Minibinder variants against a hydrogenase maturation protease

Target, a hydrogenase maturation protease from Pseudomonadota: MNDWLIIGIGNRLRRDDAVGPRVVDRLEKRGLQCQEHSGEGAGLISAWEAYPRVLLIDATRSDAKPGTIHQINAIEQTVPTDLFHYSSHQFGVAEAIEMARTLKRLPDQLWLVGIEGENFGYGEELTPQVNNVLDQAEQIILARIRA

Starting binder, 71 residues: SRDRDRDRDRRYESEDEVIEDFEEWLRRNPEFDLDDLDDDQMVYIVAEFFNDHPNAPRSPRILRRLLRALQ

Backbone model:
């Protein structure tokens, strides 16, 4: 709540790639400062630049079970590029974070919440496994920004 | 293969190959104004390289080397 910017990253037309925007829809109703973003990395750095505390929400694709929630302190650790490799952009969130680190343009706090997707085909609906963790994701994020 | 559209299918064996391809790609795209680049312009150019080379590795070290090549 104290100058946190929350960015939901994804594509609403690519099934589980919409999970970031969908969580942001919920958080915005609570009065939090939220943005939706495609995940294009150069634009993403500009979007967070004015904010000292930033939390990004994006879909992941790995060997984890669909609906798994990953939490990464991007200030303290390198973001695994393989975890976000199936994003809609070839230069996406992990690349943007590492470029910003090199250029000294990271915010003071930067958290990345990844939600493991199952289906990234064309369509607007989340899979049941991803949809079923939206409440949990929301609570994790609220706990993070209120700590 | 000898197809000049191979940028999108390129496989890489080393970081040096990525840097070399980046530099050659810049030569093929003279519309990029490389004089007096600021940080936003450098990030944009690197992002466009990966859009054209989806198989290029993008480890933190490669990203730093690409930025250095523009500076």
């Amino acid at each position: 709540m104290n100058d946190w910017l929350i960015i939901g990253i994804g594509n609403r037309l690519r099934r589980d790639d919409a999970v970031g925007p969908r969580v942001v829809d919920r958080l915005e109703k609570r009065g939090l400062q939220c943005q939706e973003h495609s995940g294009e990395g150069a634009g993403l750095i500009s979007a967070w630049e004015a904010y000292p505390r930033v939390l990004l929400i994006d879909a992941t694709r790995s060997d984890a079970k669909p609906g798994t929630i990953h939490q990464i302190n991007a200030i303290e650790q390198t973001v695994p590029t393989d975890l976000f490799h199936y994003s809609s952009h070839q230069f996406g969130v992990a690349e943007a974070i590492e470029m910003a680190r090199t250029l000294k343009r990271l915010p003071d706090q930067l958290w990345l919440v990844g939600i493991e997707g199952e289906n990234f085909g064309y369509g607007e609906e989340l899979t049941p496994q991803v949809n079923n963790v939206l409440d949990q994701a929301e609570q994790i994020i609220l706990a993070r920004i209120r700590a | 293969s000898r197809d000049r559209d191979r940028d999108r299918d390129r496989r890489y064996e080393s970081e040096d190959e990525v840097i070399e391809d980046f530099e050659e790609w810049l030569r093929r795209n003279p519309e990029f104004d490389l004089d007096d680049l600021d940080d936003d312009q450098m990030v944009y150019i690197v992002a466009e390289f990966f859009n054209d080379h989806p198989n290029a590795p993008r480890s933190p070290r490669i990203l730093r080397r690409l930025l250095r090549a523009l500076q």

The site centred on a hydrophobic patch formed by the target's Ala42, Ile45, Phe91, Met99 and Leu103, bordered by Gln90, Glu95, Thr102 and Arg105. The binder met it with its second and third helices and the loop between them. No experiments were used, so all structures and binding effects are computational predictions. Each variant was built on the best design so far, called the reference, and compared with it.

The first variant combined D40V, N51Q and R58H. The binder's Asp40 had formed a salt bridge with target Arg105, Asn51 had grazed target Gln90 and Phe91, and Arg58 had hydrogen-bonded to the target's Gln90 backbone and lain against its Glu95. The set appeared inconsequential for predicted binding and was not kept. Val40 only brushed target Ala42 and Ser46, Gln51 found no steady partner, and His58 hydrogen-bonded to target Glu95 and the Thr81 backbone. The salt bridge may have been dispensable, or the new bonds may have offset its loss.

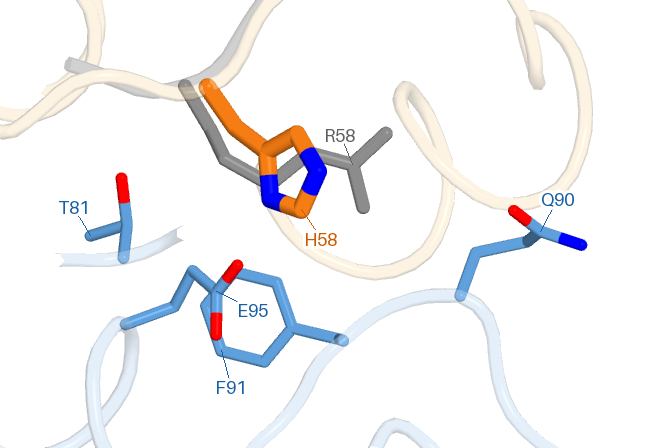
R58H beside target Thr81, Gln90, Phe91 and Glu95, with the old side chain gray, the new one orange and the target's residues blue. Each close-up shows one of several predicted models, with close polar atoms joined by dashes; the discussion ignores those that don't recur across predictions.

R58K, L63A and L67Y came next. Besides Arg58, these replaced the binder's Leu63, which had rested on target Glu95 and Met99, and Leu67, which had covered target Met99, Thr102 and Leu103. In the model, they rendered the binder far less sticky toward the target. No reliable pose emerged, so new contacts could not be read. Shrinking one leucine while enlarging the other may have spoiled the fit over target Met99.

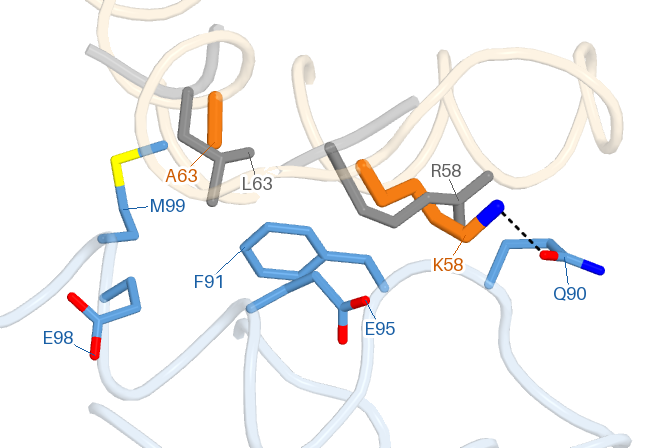
R58K and L63A with target Gln90, Phe91, Glu95, Glu98 and Met99.

D40N, R58Y and P60W altered the binder's salt-bridging Asp40, its loop residue Arg58, and Pro60, which had sat against target Thr78 and Glu98 at the start of the third helix. Predicted affinity weakened greatly. Asn40 hydrogen-bonded to target Ser46, Tyr58 bonded to target Glu95, and Trp60 spread onto target Thr81, Ala94 and Glu95. Binder Asp39 reached target Arg105, but binder Val43 lost target Phe91. The bulky rings may have levered the binder off the hydrophobic patch.

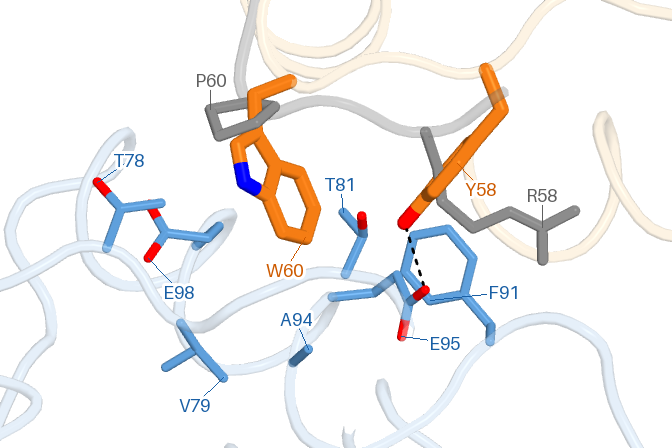
P60W and R58Y with target Thr78, Thr81, Ala94, Glu95 and Glu98.

D40M alone replaced the second-helix aspartate that had paired with target Arg105. It appeared beneficial to predicted binding and became the reference. Met40 lay against target Ala42, Ile45 and Arg105, and the neighbouring binder Asp39 also met Arg105. A long, flexible, nonpolar side chain probably reached the edge of the patch better than aspartate or the shorter valine had.

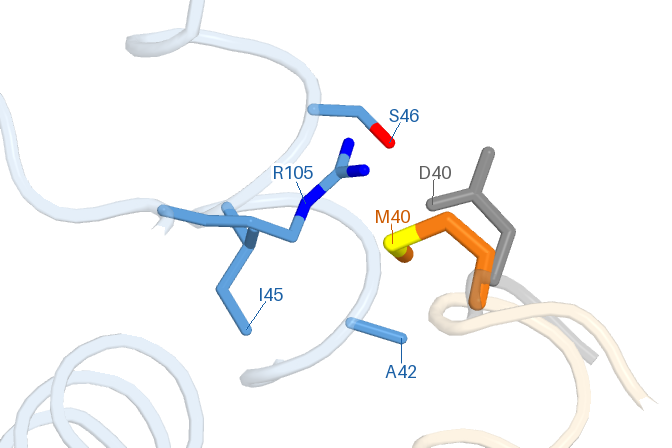
D40M with target Ala42, Ile45, Ser46 and Arg105.

A47Q, P57R and L67V followed. The binder's Ala47 had touched target Phe91, Pro57 in the loop had had no steady partner, and Leu67 had covered target Met99, Thr102 and Leu103. The modelled binder became stickier toward the target, and all three mutations were carried into the new reference. Gln47 kept the Phe91 contact and hydrogen-bonded to target Glu40 and the Ala42 backbone. Arg57 made no lasting contact, Val67 kept Met99 and Thr102 but gave up Leu103, and binder Pro54 settled against target Gln90. Glutamine's ability to reach polar groups beside the patch was a plausible cause, though no mutation was isolated.

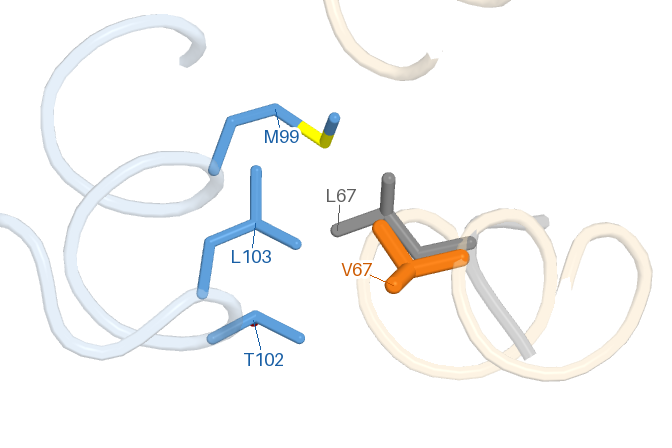
L67V with target Met99, Thr102 and Leu103.

Another variant carried V43F, N51T and S59Q. The binder's Val43 had nestled among target Ala42, Ile45, Phe91 and Met99, while Asn51 and Ser59 had only skimmed target Gln90 and Thr81, respectively. Computed affinity fell sharply. Phe43 additionally reached target Gly41, Ala96 and Leu103, but Thr51 and Gln59 held nothing steadily, and binder Pro54 left Gln90. The ring was probably too large for a space that valine already filled, so touching more of the target need not have meant fitting it better.

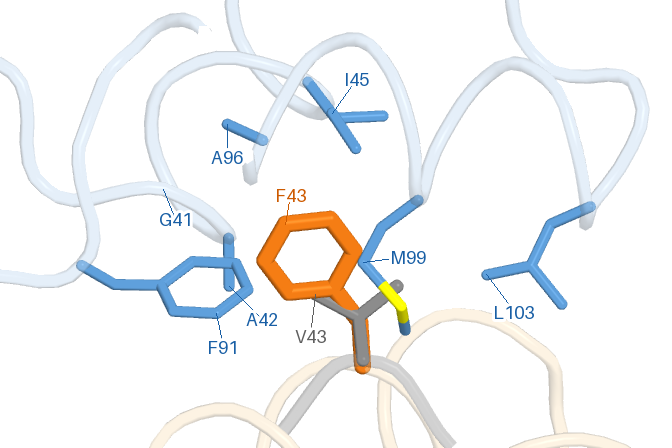
V43F with target Gly41, Ala42, Ile45, Phe91, Ala96, Met99 and Leu103.

Q47L, F50L and P54Y replaced the binder's hydrogen-bonding Gln47, its Phe50, which had leaned on target Phe91, and its Pro54, which had met target Gln90. They appeared highly detrimental to predicted binding. Leu47 touched target Gly41, Phe91 and Met99 but could not hydrogen-bond, Leu50 stayed on Phe91, and Tyr54 had no steady partner. Elsewhere, binder Val43 lost Phe91, Leu63 lost Met99, and Arg58 lost its bond to the Gln90 backbone. Removing polar anchoring and a loop-stiffening proline together may have loosened the whole interface.

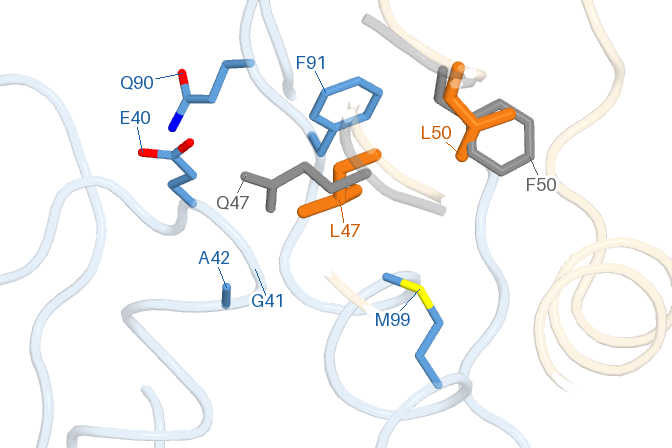
Q47L and F50L with target Glu40, Ala42, Gln90, Phe91 and Met99.

F50Y added a hydroxyl to the binder ring that had leaned on target Phe91. In the model, it left the binder no more or less sticky, and the reference stood. Tyr50 kept the same contact, and binder Arg58 formed a salt bridge with target Glu95. Either aromatic ring seemed to serve here.

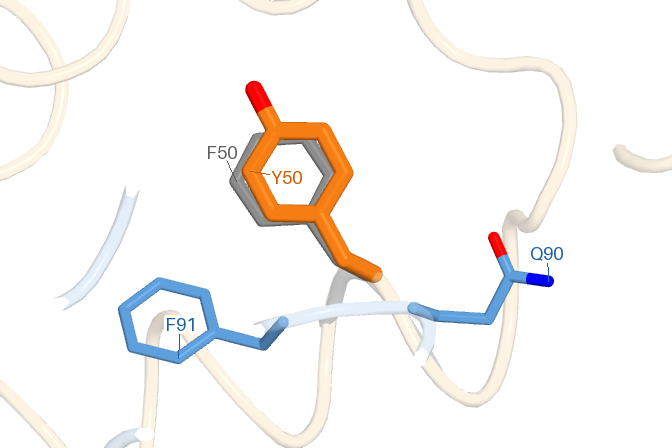
F50Y with target Gln90 and Phe91.

D39I, L63K and R64Y were tried together. In the reference, the binder's Asp39 had touched target Leu103 and formed a salt bridge with target Arg105, Leu63 had rested on target Glu95 and Met99, and Arg64 had lain against target Thr102. Predicted affinity was much weaker, and no dependable pose was found. Losing the salt bridge and placing a charge against Met99 were both plausible causes. Like the earlier variant without a pose, this one lacked Leu63, suggesting a need for a sizeable nonpolar side chain there.

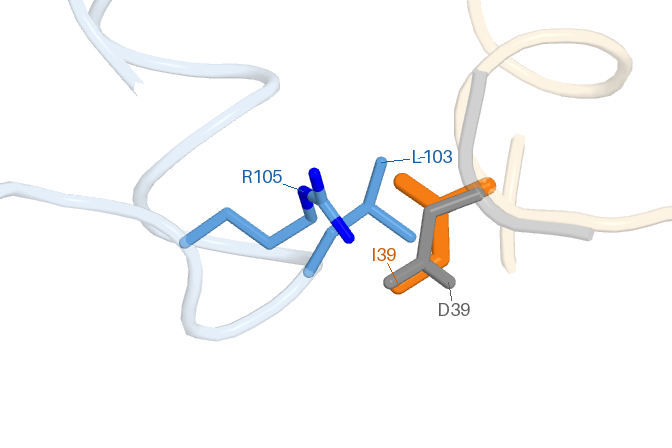
D39I with target Leu103 and Arg105, the variant laid onto the reference pose.

Q71R changed the binder's last residue, which had only brushed target Leu103. It appeared inconsequential for computed binding and was not adopted. Arg71 made the same glancing contact, with no evident partner for its charge.

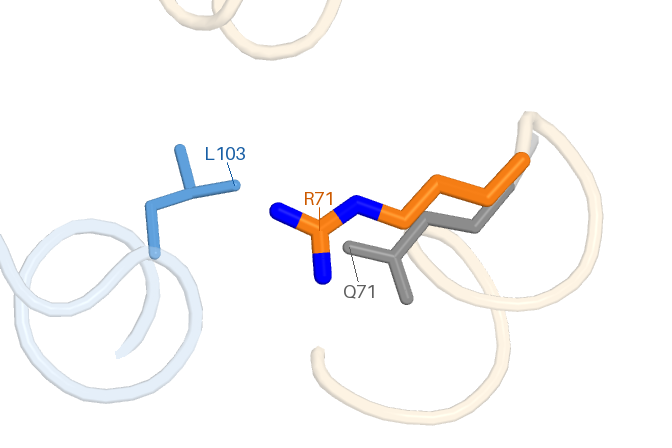
Q71R with target Leu103.

D3N removed a charge near the binder's N-terminus, where Asp3 had had no steady target contact. The modelled binder was about as sticky as the reference, which was retained. Asn3 likewise stayed clear of the target, probably too distant to matter.

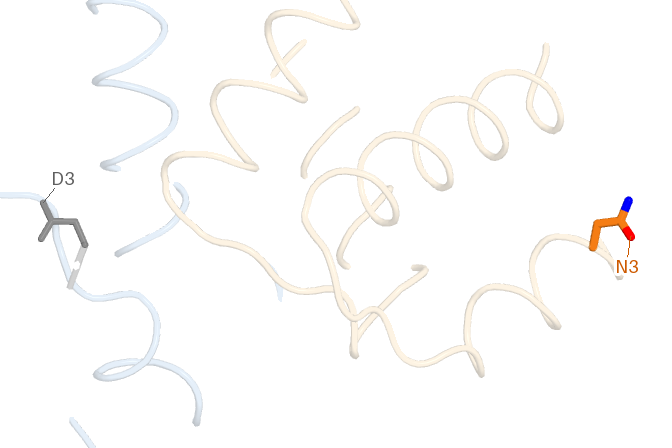
D3N, with the old binder laid onto the new pose and no target residue near enough to draw.

V43Y, P60Y and V67L enlarged the binder's Val43 in the hydrophobic patch, Pro60 against target Thr78 and Glu98, and Val67 against target Met99 and Thr102. Predicted affinity dropped steeply, and the pose shifted. Tyr43 spread over the same target residues as Phe43 had, Tyr60 added target Ala94 and a hydrogen bond to the Val79 backbone, and Leu67 regained target Leu103. Binder Arg58 gained a salt bridge with target Glu95, but Gln47 lost its bond to the Ala42 backbone and Pro54 left Gln90. As before, aromatic bulk at binder positions 43 or 60 probably displaced the helices.

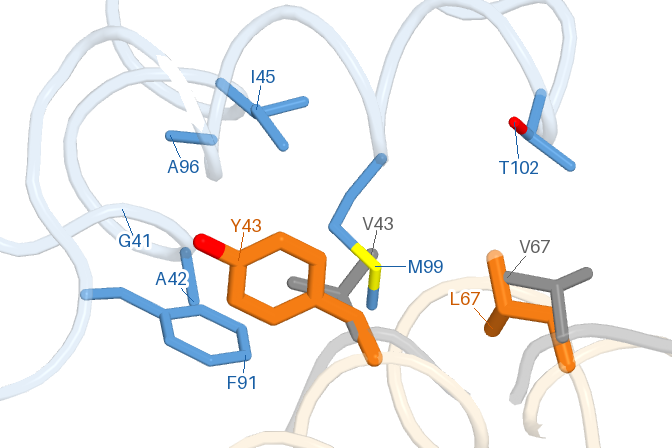
V43Y and V67L with target Ala42, Ile45, Phe91, Ala96, Met99 and Thr102.

N51Y put a ring on the second helix where the binder's Asn51 had skimmed target Gln90. It appeared to make no difference to predicted binding and was set aside. Tyr51 also only skimmed Gln90, while binder Arg58 took over from Pro54 in lying against that residue. The position seemed too peripheral to use the extra bulk.

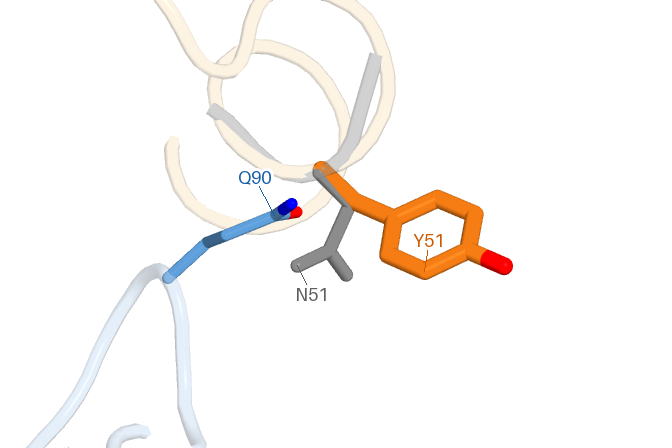
N51Y with target Gln90.

E48D shortened a second-helix side chain of the binder that had made no steady target contact. Modelled stickiness was essentially unchanged, and so was the reference. Asp48 found no partner either. Binder Arg58 gained contact with target Gln90 and a salt bridge with Glu95, which again brought no evident benefit.

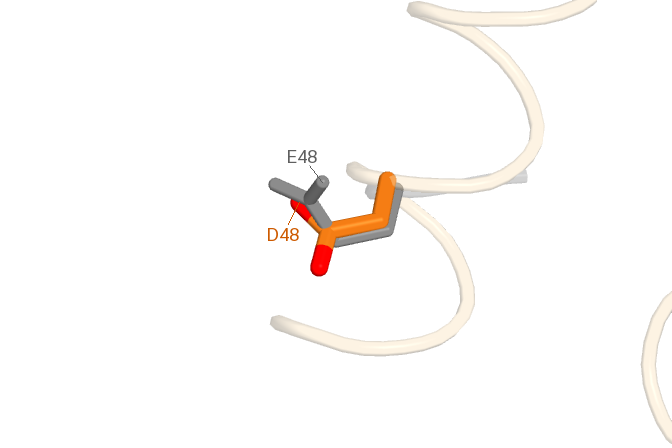
E48D, with no target residue close enough to draw.

Q47A, R58H and V67L formed the next variant. The binder's Gln47 had bonded to target Glu40 and the Ala42 backbone, Arg58 had bonded to target Gln90 and lain against Glu95, and Val67 had touched target Met99 and Thr102. Predicted affinity weakened, and the reference stood. Ala47 kept only target Phe91, His58 bonded to Glu95 and the Gln90 backbone, and Leu67 again reached Leu103. His58 had been tolerated in the first variant, so the reversions at 47 and 67 were the likelier causes, especially the loss of glutamine's hydrogen bonds.

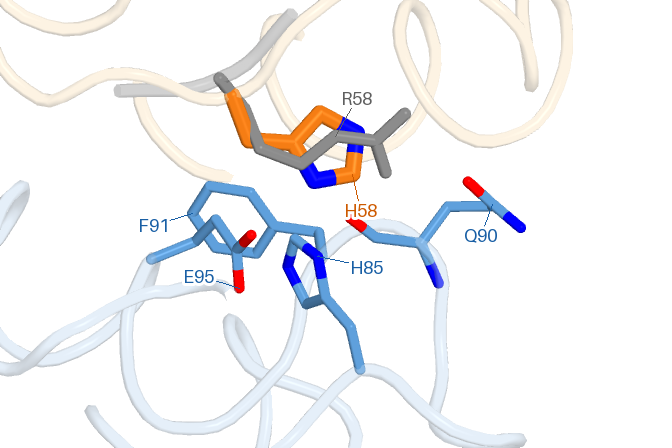
R58H with target His85, Gln90, Phe91 and Glu95.

R64K exchanged the third-helix arginine that had lain against target Thr102. It appeared neutral for predicted binding and was not kept. Lys64 made the same contact, suggesting that either long basic side chain sufficed.

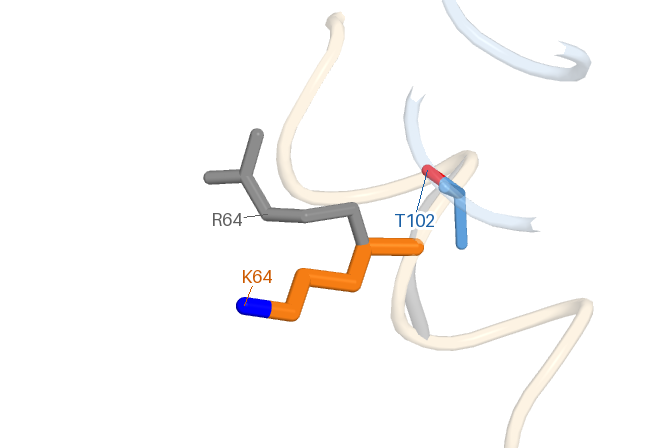
R64K with target Thr102.

D38S changed a binder loop residue just before the second helix, which had had no steady target partner. In the model, the binder was no more or less sticky, and the reference remained. Ser38 made no lasting contact, and the salt bridge between binder Arg58 and target Glu95 reappeared without apparent gain.

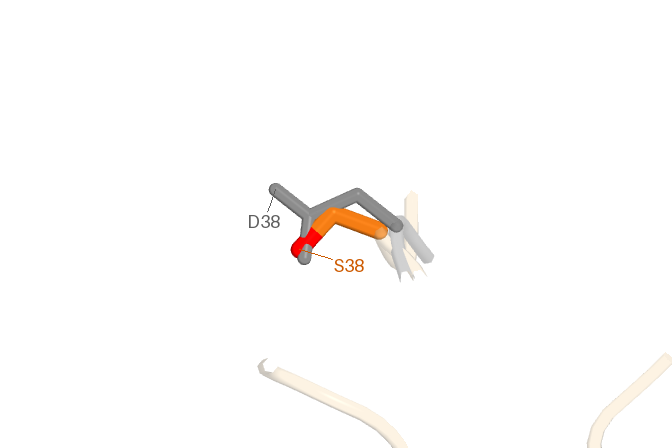
D38S, with no target residue within drawing range.

The best design overall carried D40M, A47Q, P57R and L67V. It was predicted to bind better than the starting binder, with a confidently modelled interface.

Final binder: SRDRDRDRDRRYESEDEVIEDFEEWLRRNPEFDLDDLDDMQMVYIVQEFFNDHPNARRSPRILRRLVRALQ

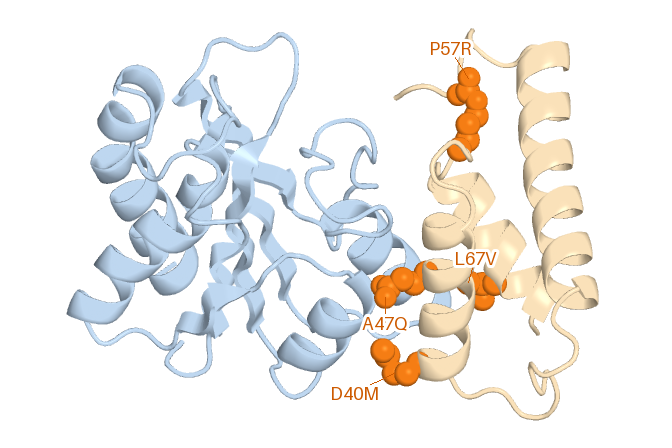
The whole final complex, with the target pale blue, the binder pale orange and the side chains that differ from the start as orange spheres.

The predictions favored covering the target's hydrophobic patch with aliphatic side chains of modest bulk. On the binder, that meant methionine at 40 against Ala42 and Ile45, valine at 43 in the middle of the patch, and Val46, Leu63 and Val67 over Met99, with phenylalanine or tyrosine at 50 beside Phe91. At the rim, they favored glutamine at 47 for target Glu40 and the Ala42 backbone, aspartate at 39 for Arg105, a hydrogen-bonding residue such as arginine at 58 for Gln90, and the prolines at 54 and 60. Binder positions 3, 38, 48, 51 and 71 tolerated the single mutations tried, and 64 accepted lysine.

The predictions argued against aromatic rings at binder positions 43 or 60, a small or charged residue at 63, and giving up the hydrogen bonds at 47. Those warnings came from combined mutations, and among the improvements only D40M was tested alone.